Interviewer: The target is a GatB/YqeY domain-containing protein from Alphaproteobacteria: MPEHHPEPDHAGQMKARMRLDLKEAMKGKRAEEITVLRVLLAAIDNAEAPDIGSAPLQVAGLSNEVERLALSPEKLRAILAAEIADREQAAAQFAPLGQGERAEALLREAEIVRRYCGG

The starting nanobody, numbered sequentially along its chain, is: QVQLVESGGGLVQPGGSLRLSCAASGFSISNAMMTWVRQAPGKGPEWIADIFLDGTVFRDDSTKGRFTISRDNAKNTLYLQMTSLKPEDTALYYCTAFDFSGRYSINAKDYRGPGTQVTVSS

This is the structural model for those sequences.
């Protein structure tokens, strides 16, 4: 029983939203948002790739627009949560080293990621 | 050791074309989001285009289809095809790579090449 279109393409919908937001951030020259959105798009793209962490699919006869693995909403949430946690953990490491400005920047990036956590 | 080396720049007349190359070593470009950036004298860096792992391209509207990003994974090389060049396209052009491993470690480094100069002048 094919489930095509019975399940929404959550990752594709999120990437479409992020791509629109990236265009707006570029128009506004909002550097931190640009950086975060490019990272988020890349992270989702990486998780959708067959054989995660390897070359894009290069099967003969397939188009350059590779059919992506469907990500569950739970997996998408986990990707976003990891991006937040990584930044918060790095900020906590940099602050005691006297790098407070770097720590604060990472926390602002985490807040940008939270915009996409929905709910 | 990750290395990116750009080539193909030079002096070209307005309306001309150039194809820039970014040869990568030490990693596979198919495992990274690859990017072209330019920096004109007296200006900050200007993002041109990304190519994602799945081949999806996202590009800045300011070049309005005159610039095309592409890659050849077998040659581990990123390209920027530039057409209808204008004097305002004069800049240092360089590529960057985003790799997920270790990106938030205290020792993480950005990967970019030294750039290739493009000069558009009569």
């Amino acid at each position: 029983m094919p489930e095509h279109h019975p399940e929404p393409d959550h990752a594709g919908q999120m990437k479409a939203r992020m791509r629109l937001d990236l265009k707006e951030a570029m128009k506004g020259k909002r550097a931190e948002e640009i950086t975060v959105l490019r990272v988020l798009l890349a992270a989702i793209d990486n998780a959708e790739a067959p054989d995660i962490g390897s070359a894009p699919l290069q099967v003969a006869g397939l188009s350059n627009e590779v059919e992506r693995l469907a990500l569950s909403p739970e997996k998408l949430r986990a990707i976003l949560a990891a991006e937040i946690a990584d930044r918060e953990q790095a900020a906590a490491q940099f602050a005691p080293l006297g790098q407070g400005e770097r720590a604060e920047a990472l926390l602002r990036e985490a807040e940008i990621v939270r915009r996409y956590c929905g709910g | 050791q990750v290395q990116l080396v750009e080539s193909g720049g030079g002096l070209v007349q307005p309306g001309g074309s150039l194809r820039l190359s970014c040869a990568a070593s030490g990693f596979s470009i198919s495992n990274a989001m690859m990017t072209w950036v330019r920096q004109a004298p007296g200006k900050g860096p200007e993002w041109i285009a990304d190519i994602f792992l799945d081949g999806t391209v996202f590009r800045d509207d300011s070049t309005k289809g005159r610039f095309t990003i592409s890659r050849d994974n077998a040659k581990n090389t990123l390209y920027l095809q530039m057409t209808s060049l204008k004097p305002e396209d004069t800049a240092l052009y360089y590529c960057t790579a985003f790799d997920f491993s270790g990106r938030y470690s205290i020792n993480a480094k950005d990967y970019r090449g030294p750039g290739t100069q493009v000069t558009v002048s009569s």

Designer: All structures and binding effects here are computed, not measured.

Interviewer: I'm tempted to drop the candidate with binder mutations F58K and R103S. Would I miss a better predicted binder?

Designer: No, drop it; predicted binding declines. CDR2 trades an aromatic ring for a positive charge, and CDR3 loses an arginine. Neither this candidate nor the starting design has a reliable placement on the target, so contacts cannot explain the decline.

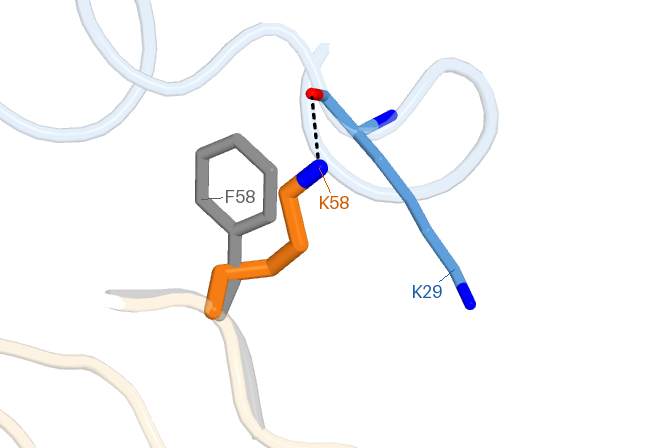
F58K near target K29, with the old binder laid onto the new pose, the old side chain gray, the new one orange and target residues blue. Each close-up shows one of several predicted models, with close polar atoms joined by dashes; a bond that most other predictions lack is treated as absent in the text.

Interviewer: Is the T35I variant predicted to bind more tightly than the incumbent?

Designer: No; modelled binding is weaker. This CDR1 mutation replaces a small hydroxyl-bearing side chain with a larger hydrophobic one. The binding geometry remains uncertain, so the cause is unclear. The starting design stays.

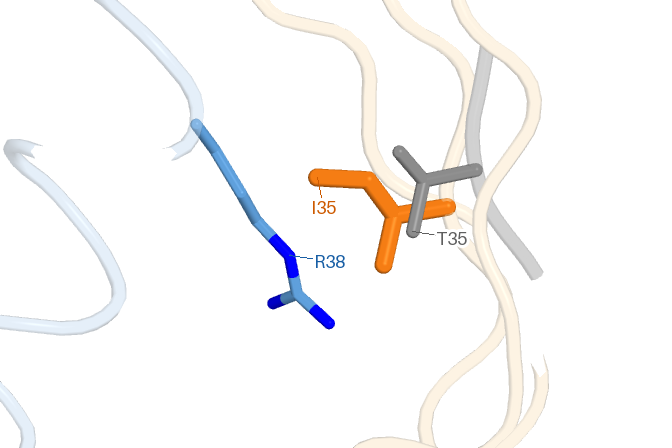
Binder mutation T35I, shown with target R38.

Interviewer: Claim: M33D with D110E makes a better predicted binder than the incumbent. Agree or disagree?

Designer: Agree, it is predicted to bind better, and both mutations carry forward. A credible pose now emerges, in which D33 in CDR1 lies against target R38 and forms a salt bridge, something methionine cannot do. E110 in CDR3 makes no consistent target contact. The new charge pair is the likelier explanation, though the mutations arrive together and neither can take sole credit.

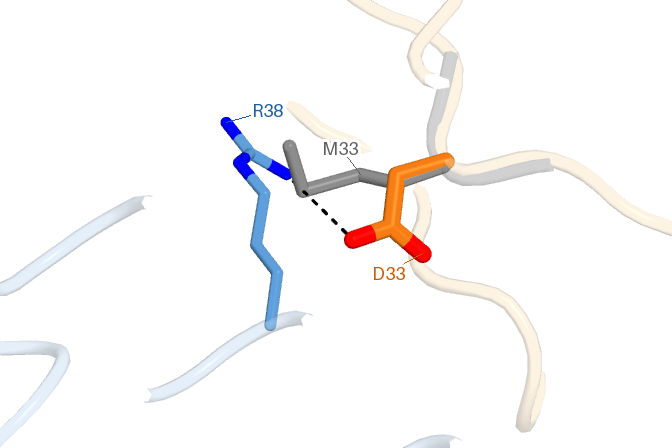
M33D beside target R38, with the old binder laid onto the new pose.

Interviewer: Is F98A with I106H likely to strengthen binding?

Designer: No, it is predicted to be about neutral, so the incumbent stays. In CDR3, F98 rests against target T35, R38 and V39, whereas alanine only grazes R38. Binder I106 contacts target R87, A90 and L106. Histidine keeps the last two, lies against D86, and makes a hydrogen bond to D86 and a backbone hydrogen bond with R87. Binder D61 also gains a salt bridge to target K23. The polar gains may offset the lost aromatic packing.

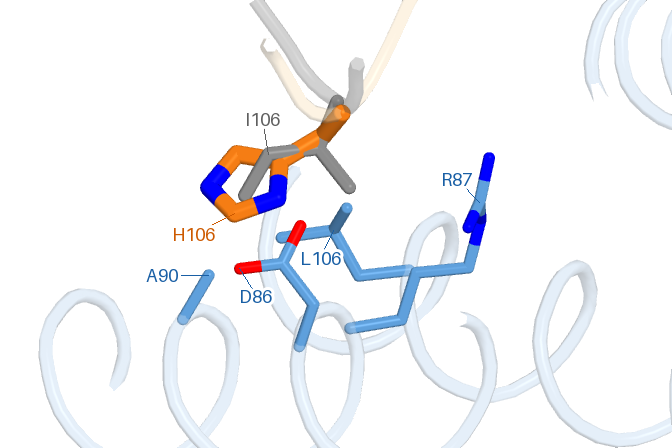
I106H among target D86, R87, A90 and L106.

Interviewer: Would you expect F100E with I106D to loosen the binder's hold?

Designer: Yes, the predicted hold loosens. In the incumbent, F100 covers target R38, V39 and A42, while I106 meets R87, A90 and L106. With both CDR3 residues acidic, no dependable pose remains. Putting two charges where hydrophobic side chains pack is plausibly costly, but their separate effects are unknown.

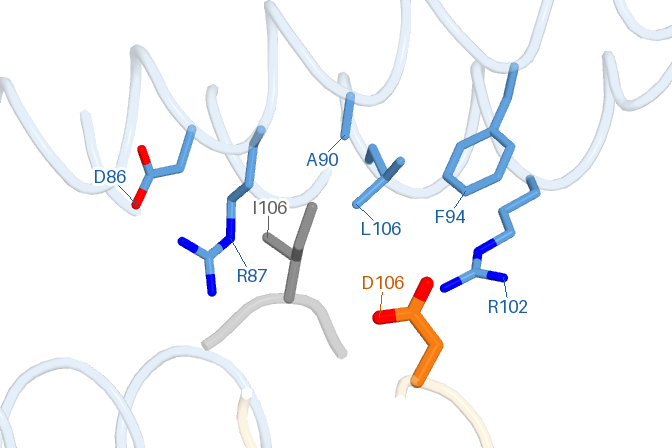
I106D laid onto the earlier design's pose, near target D86, R87, A90 and L106.

Interviewer: Would discarding F58Y with I106P mean missing a better predicted binder?

Designer: No, discard it; computed binding falls. Binder F58 sits against target L22, K23 and M26, and tyrosine adds a hydroxyl to that largely nonpolar contact. Proline at binder position 106 constrains the backbone and replaces the isoleucine touching target R87, A90 and L106. Either could hurt, but this candidate cannot be placed reliably enough to tell.

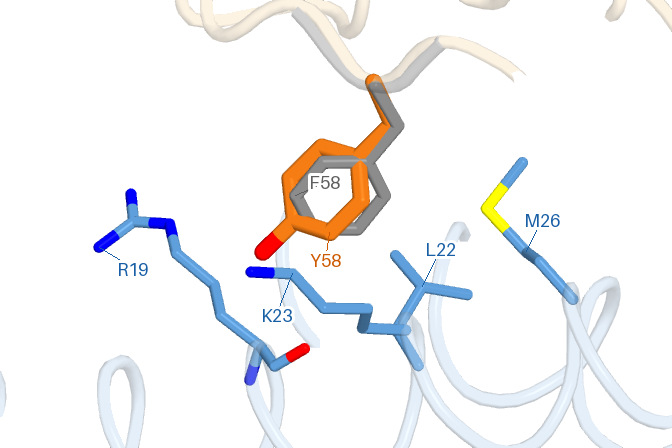
F58Y laid onto the earlier design's pose, with target R19, L22, K23 and M26.

Interviewer: Does the variant with D33S and D54S bind more tightly than the incumbent in the predictions?

Designer: No; predicted binding is far weaker. The incumbent's D33 pairs with target R38, and its D54, in CDR2, pairs with R19, although it also sits near the like charge of target D45. Serines can form neither salt bridge, and the pose becomes uncertain. That suggests at least one of these acids matters considerably.

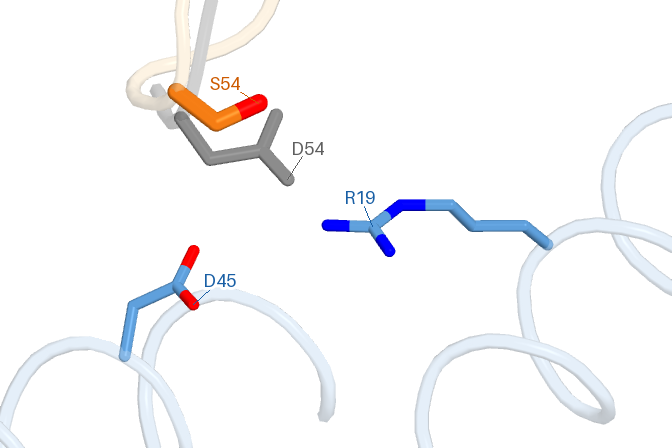
D54S laid onto the earlier design's pose, with target R19 and D45.

Interviewer: Claim: F58L improves on the incumbent's predicted binding. Agree or disagree?

Designer: Agree, it is predicted to bind far better, and it becomes the incumbent. Where phenylalanine touches target L22, K23 and M26, leucine touches just K23. Its neighbours gain, however: binder R59 makes a backbone hydrogen bond to K23, and framework residue D61 forms a salt bridge with that same lysine. The smaller hydrophobic side chain may let this stretch settle against the target helix. As the only mutation, it earns the credit.

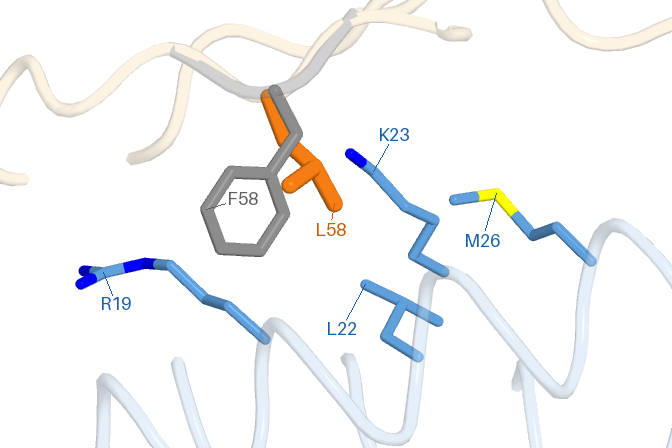
F58L with target R19, L22, K23 and M26, the old binder laid onto the new pose.

Interviewer: Is F52W likely to strengthen binding?

Designer: No, it is predicted to weaken it greatly. F52 in CDR2 fits against target R19, L22 and L41. Tryptophan keeps the first two but loses L41, and the binder shifts. Binder D50 gains contact with target M26, but binder W47 loses K23, and binder L53 loses A42 and D45. The larger ring seems too bulky to fit without displacing its neighbours.

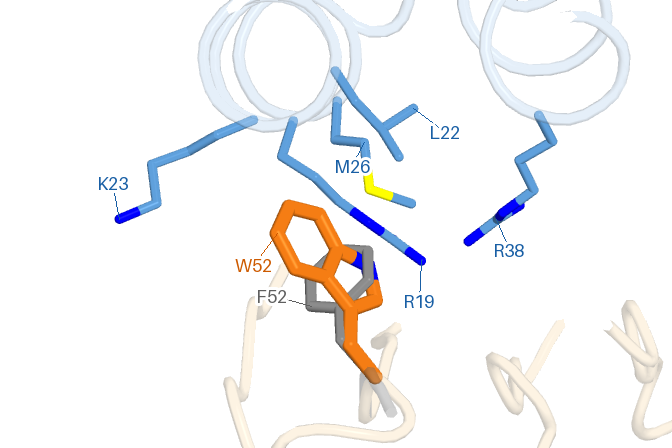
F52W near target R19, L22, K23 and M26, with the old binder laid onto the new pose.

Interviewer: Would you expect F52Y with F100E to loosen the hold?

Designer: No, the modelled hold is essentially unchanged, and the incumbent stays. Tyrosine preserves the contacts with target R19, L22 and L41. Glutamate keeps target A42 but gives up R38 and V39. Further along CDR3, R103 gains a backbone hydrogen bond to target R87, while Y104 lies against target D86 and hydrogen bonds to it. These gains may compensate, and they caution against blaming F100E alone for its earlier result with I106D.

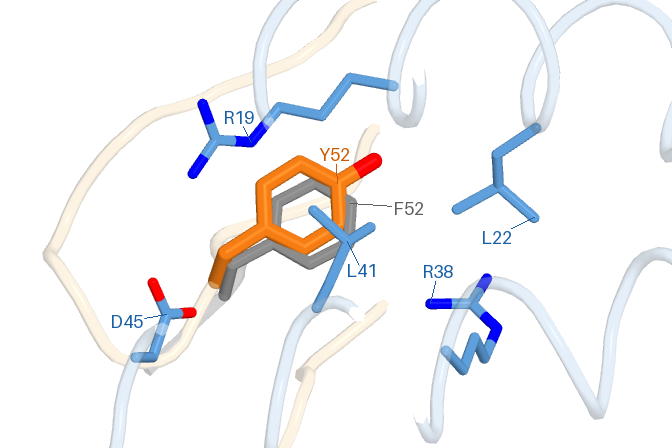
F52Y among target R19, L22, R38, L41 and D45.

Interviewer: I'm inclined to leave out I29F with D33E. Would I lose a better predicted binder?

Designer: No, leave it out; predicted binding drops sharply. Position 29 in CDR1 has no lasting target contact with either side chain. E33 keeps the salt bridge to target R38 and also packs against it, but the pose moves and binder L53 loses target A42, even as CDR3 gains contacts with D86, R87 and A90. The longer acid may push the binder out of register, or the phenylalanine may reshape the loop.

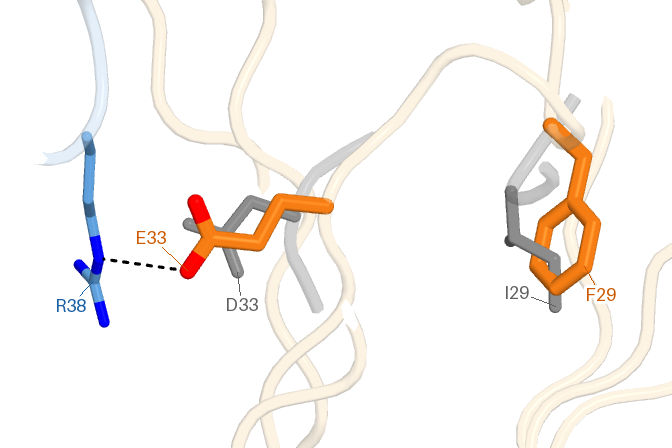
D33E and I29F, shown with target R38.

Interviewer: Is the candidate with D50R and L53K expected to bind more tightly than the incumbent?

Designer: No; computed binding is much weaker. In CDR2, D50 forms a salt bridge with target R38, and arginine turns that into a meeting of like charges. Binder L53 rests on target A42 and D45, whereas lysine merely brushes N46. The pose shifts, and new CDR3 contacts with target D86 and R87 do not rescue it. Repulsion and lost packing could both contribute.

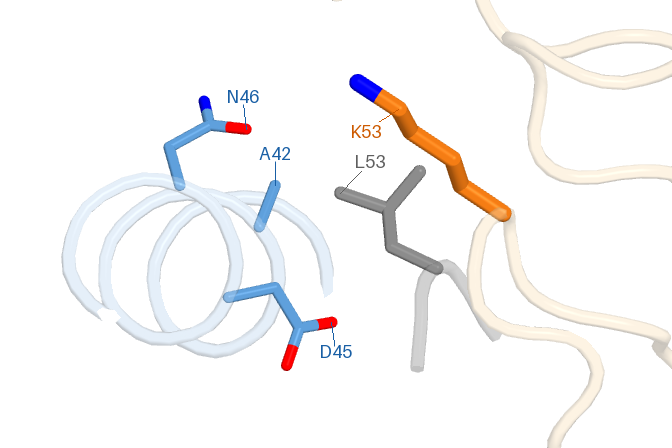
L53K with target A42, D45 and N46.

Interviewer: Claim: D33N with F52V beats the incumbent in predicted binding. Agree or disagree?

Designer: Disagree; it is predicted to bind far worse. Neutral asparagine loses the salt bridge and scarcely reaches target R38. Valine only skims target R19, L41 and D45, in place of the ring's packing against R19, L22 and L41. The binder moves: its L58 and R59 lose target K23 and its D54 loses D45, although E110 picks up a salt bridge to R38. The missing charge and the underfilled site are both plausible causes.

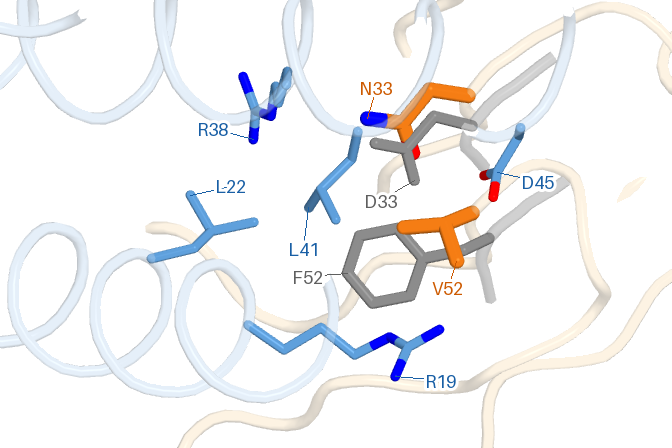
F52V and D33N with target R19, L22, R38, L41 and D45.

Interviewer: Is R59Y with F100D likely to strengthen binding?

Designer: Yes, predicted binding improves, and both mutations carry forward. Y59 in CDR2 keeps the backbone hydrogen bond to target K23. D100 retains target A42 but loses R38 and V39, while binder R103 gains a backbone hydrogen bond to R87, and Y104 packs and hydrogen bonds with D86. Those CDR3 gains also appear in candidates that do not improve, so they are an incomplete explanation. A less positive binder may suit this lysine- and arginine-rich surface.

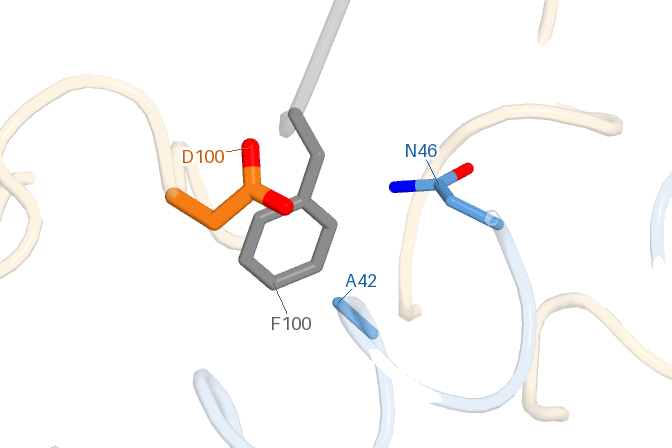
F100D near target A42 and N46, with the old binder laid onto the new pose.

Interviewer: Would you expect L58Q with D100L to loosen the hold?

Designer: Yes, the predicted hold loosens a great deal. Glutamine keeps leucine's current contacts with target R19 and K23 and adds a hydrogen bond to the R19 backbone. L100, like the aspartate, touches target A42. But the pose shifts, and binder D33 loses its bridge to R38 and ends up near the acidic D45. Binder R71 also loses a bridge to target E65, and binder D54 its contact with D45. New contacts from binder T35 to R38 and I106 to A90 apparently cannot make up for the disrupted charge pairs.

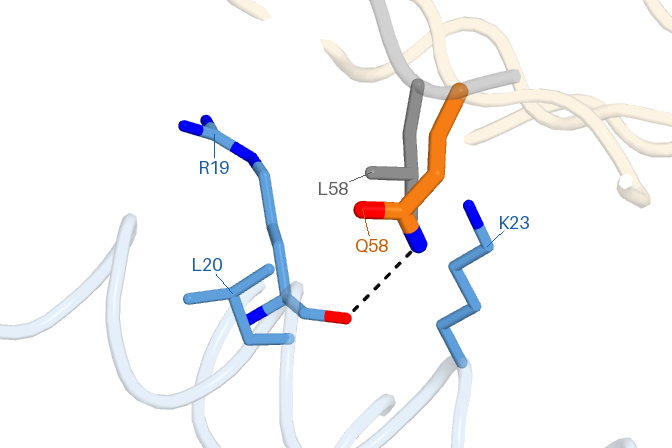
L58Q with target R19, L20 and K23.

Interviewer: Suppose I drop D100F with A108P from the panel. Would I miss a better predicted binder?

Designer: Yes, keep it; it is predicted to bind better and becomes the incumbent. Restored F100 covers target R38 and V39 as well as A42. Also in CDR3, A108 touches target T35, whereas proline meets V39. As the pose shifts, binder I106 gains target D86, binder F98 loses V39, and binder R71 and R103 lose salt bridges to E65 and D86. Broader aromatic packing and a stiffer loop may outweigh those losses, though their shares cannot be separated.

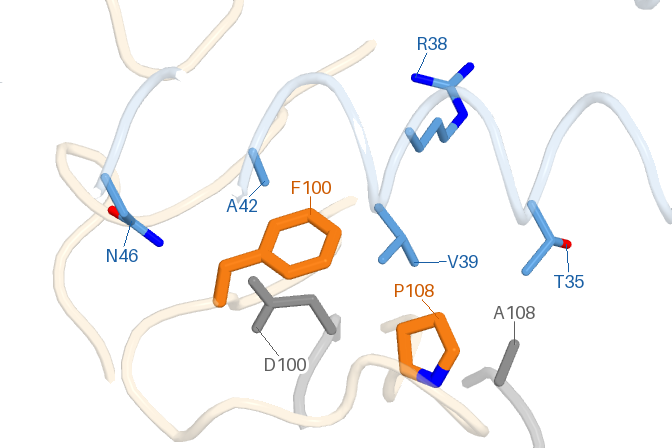
D100F and A108P near target T35, R38, V39 and A42, with the old binder laid onto the new pose.

Interviewer: Which design is best overall?

Designer: That last incumbent, which differs from the start by M33D, F58L, R59Y, A108P and D110E. It is predicted to bind far better than the starting nanobody, with a confidently modelled interface. Its sequence is: QVQLVESGGGLVQPGGSLRLSCAASGFSISNADMTWVRQAPGKGPEWIADIFLDGTVLYDDSTKGRFTISRDNAKNTLYLQMTSLKPEDTALYYCTAFDFSGRYSINPKEYRGPGTQVTVSS

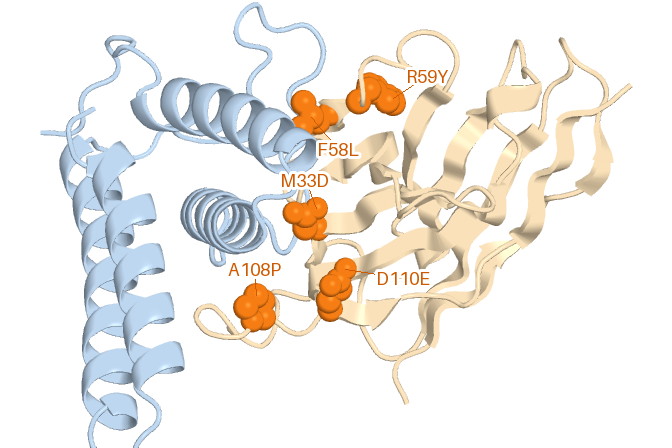
The whole final complex, with the target pale blue, the binder pale orange and side chains that differ from the start as orange spheres.

Interviewer: What does this target want from a binder?

Designer: The predictions favor acids facing its basic residues, interspersed with well-sized hydrophobic side chains. Binder D33 and D50 pair with target R38, D54 with K15, and D61 with K23 and K27. Binder position 52 suits a single aromatic ring against target R19, L22 and L41, with L53 covering A42 and D45. Leucine at binder position 58 is the clearest individual gain, beside the backbone hydrogen bond from position 59 to target K23.

In CDR3, F98, F100 and P108 cover the target's R38, V39 and A42 patch, and I106 reaches D86, R87 and L106. Position 100 is more permissive, accepting an acid in some combinations.

The predictions argue against tryptophan at binder position 52. From paired mutations, and so less certainly, they also discourage valine there, neutralizing or lengthening D33, positive charges at 50 and 53, polar residues at 58, and aspartate or proline at 106. An extra hydrogen bond seems to count for little if the binder slips away from its central charge pairs and packing.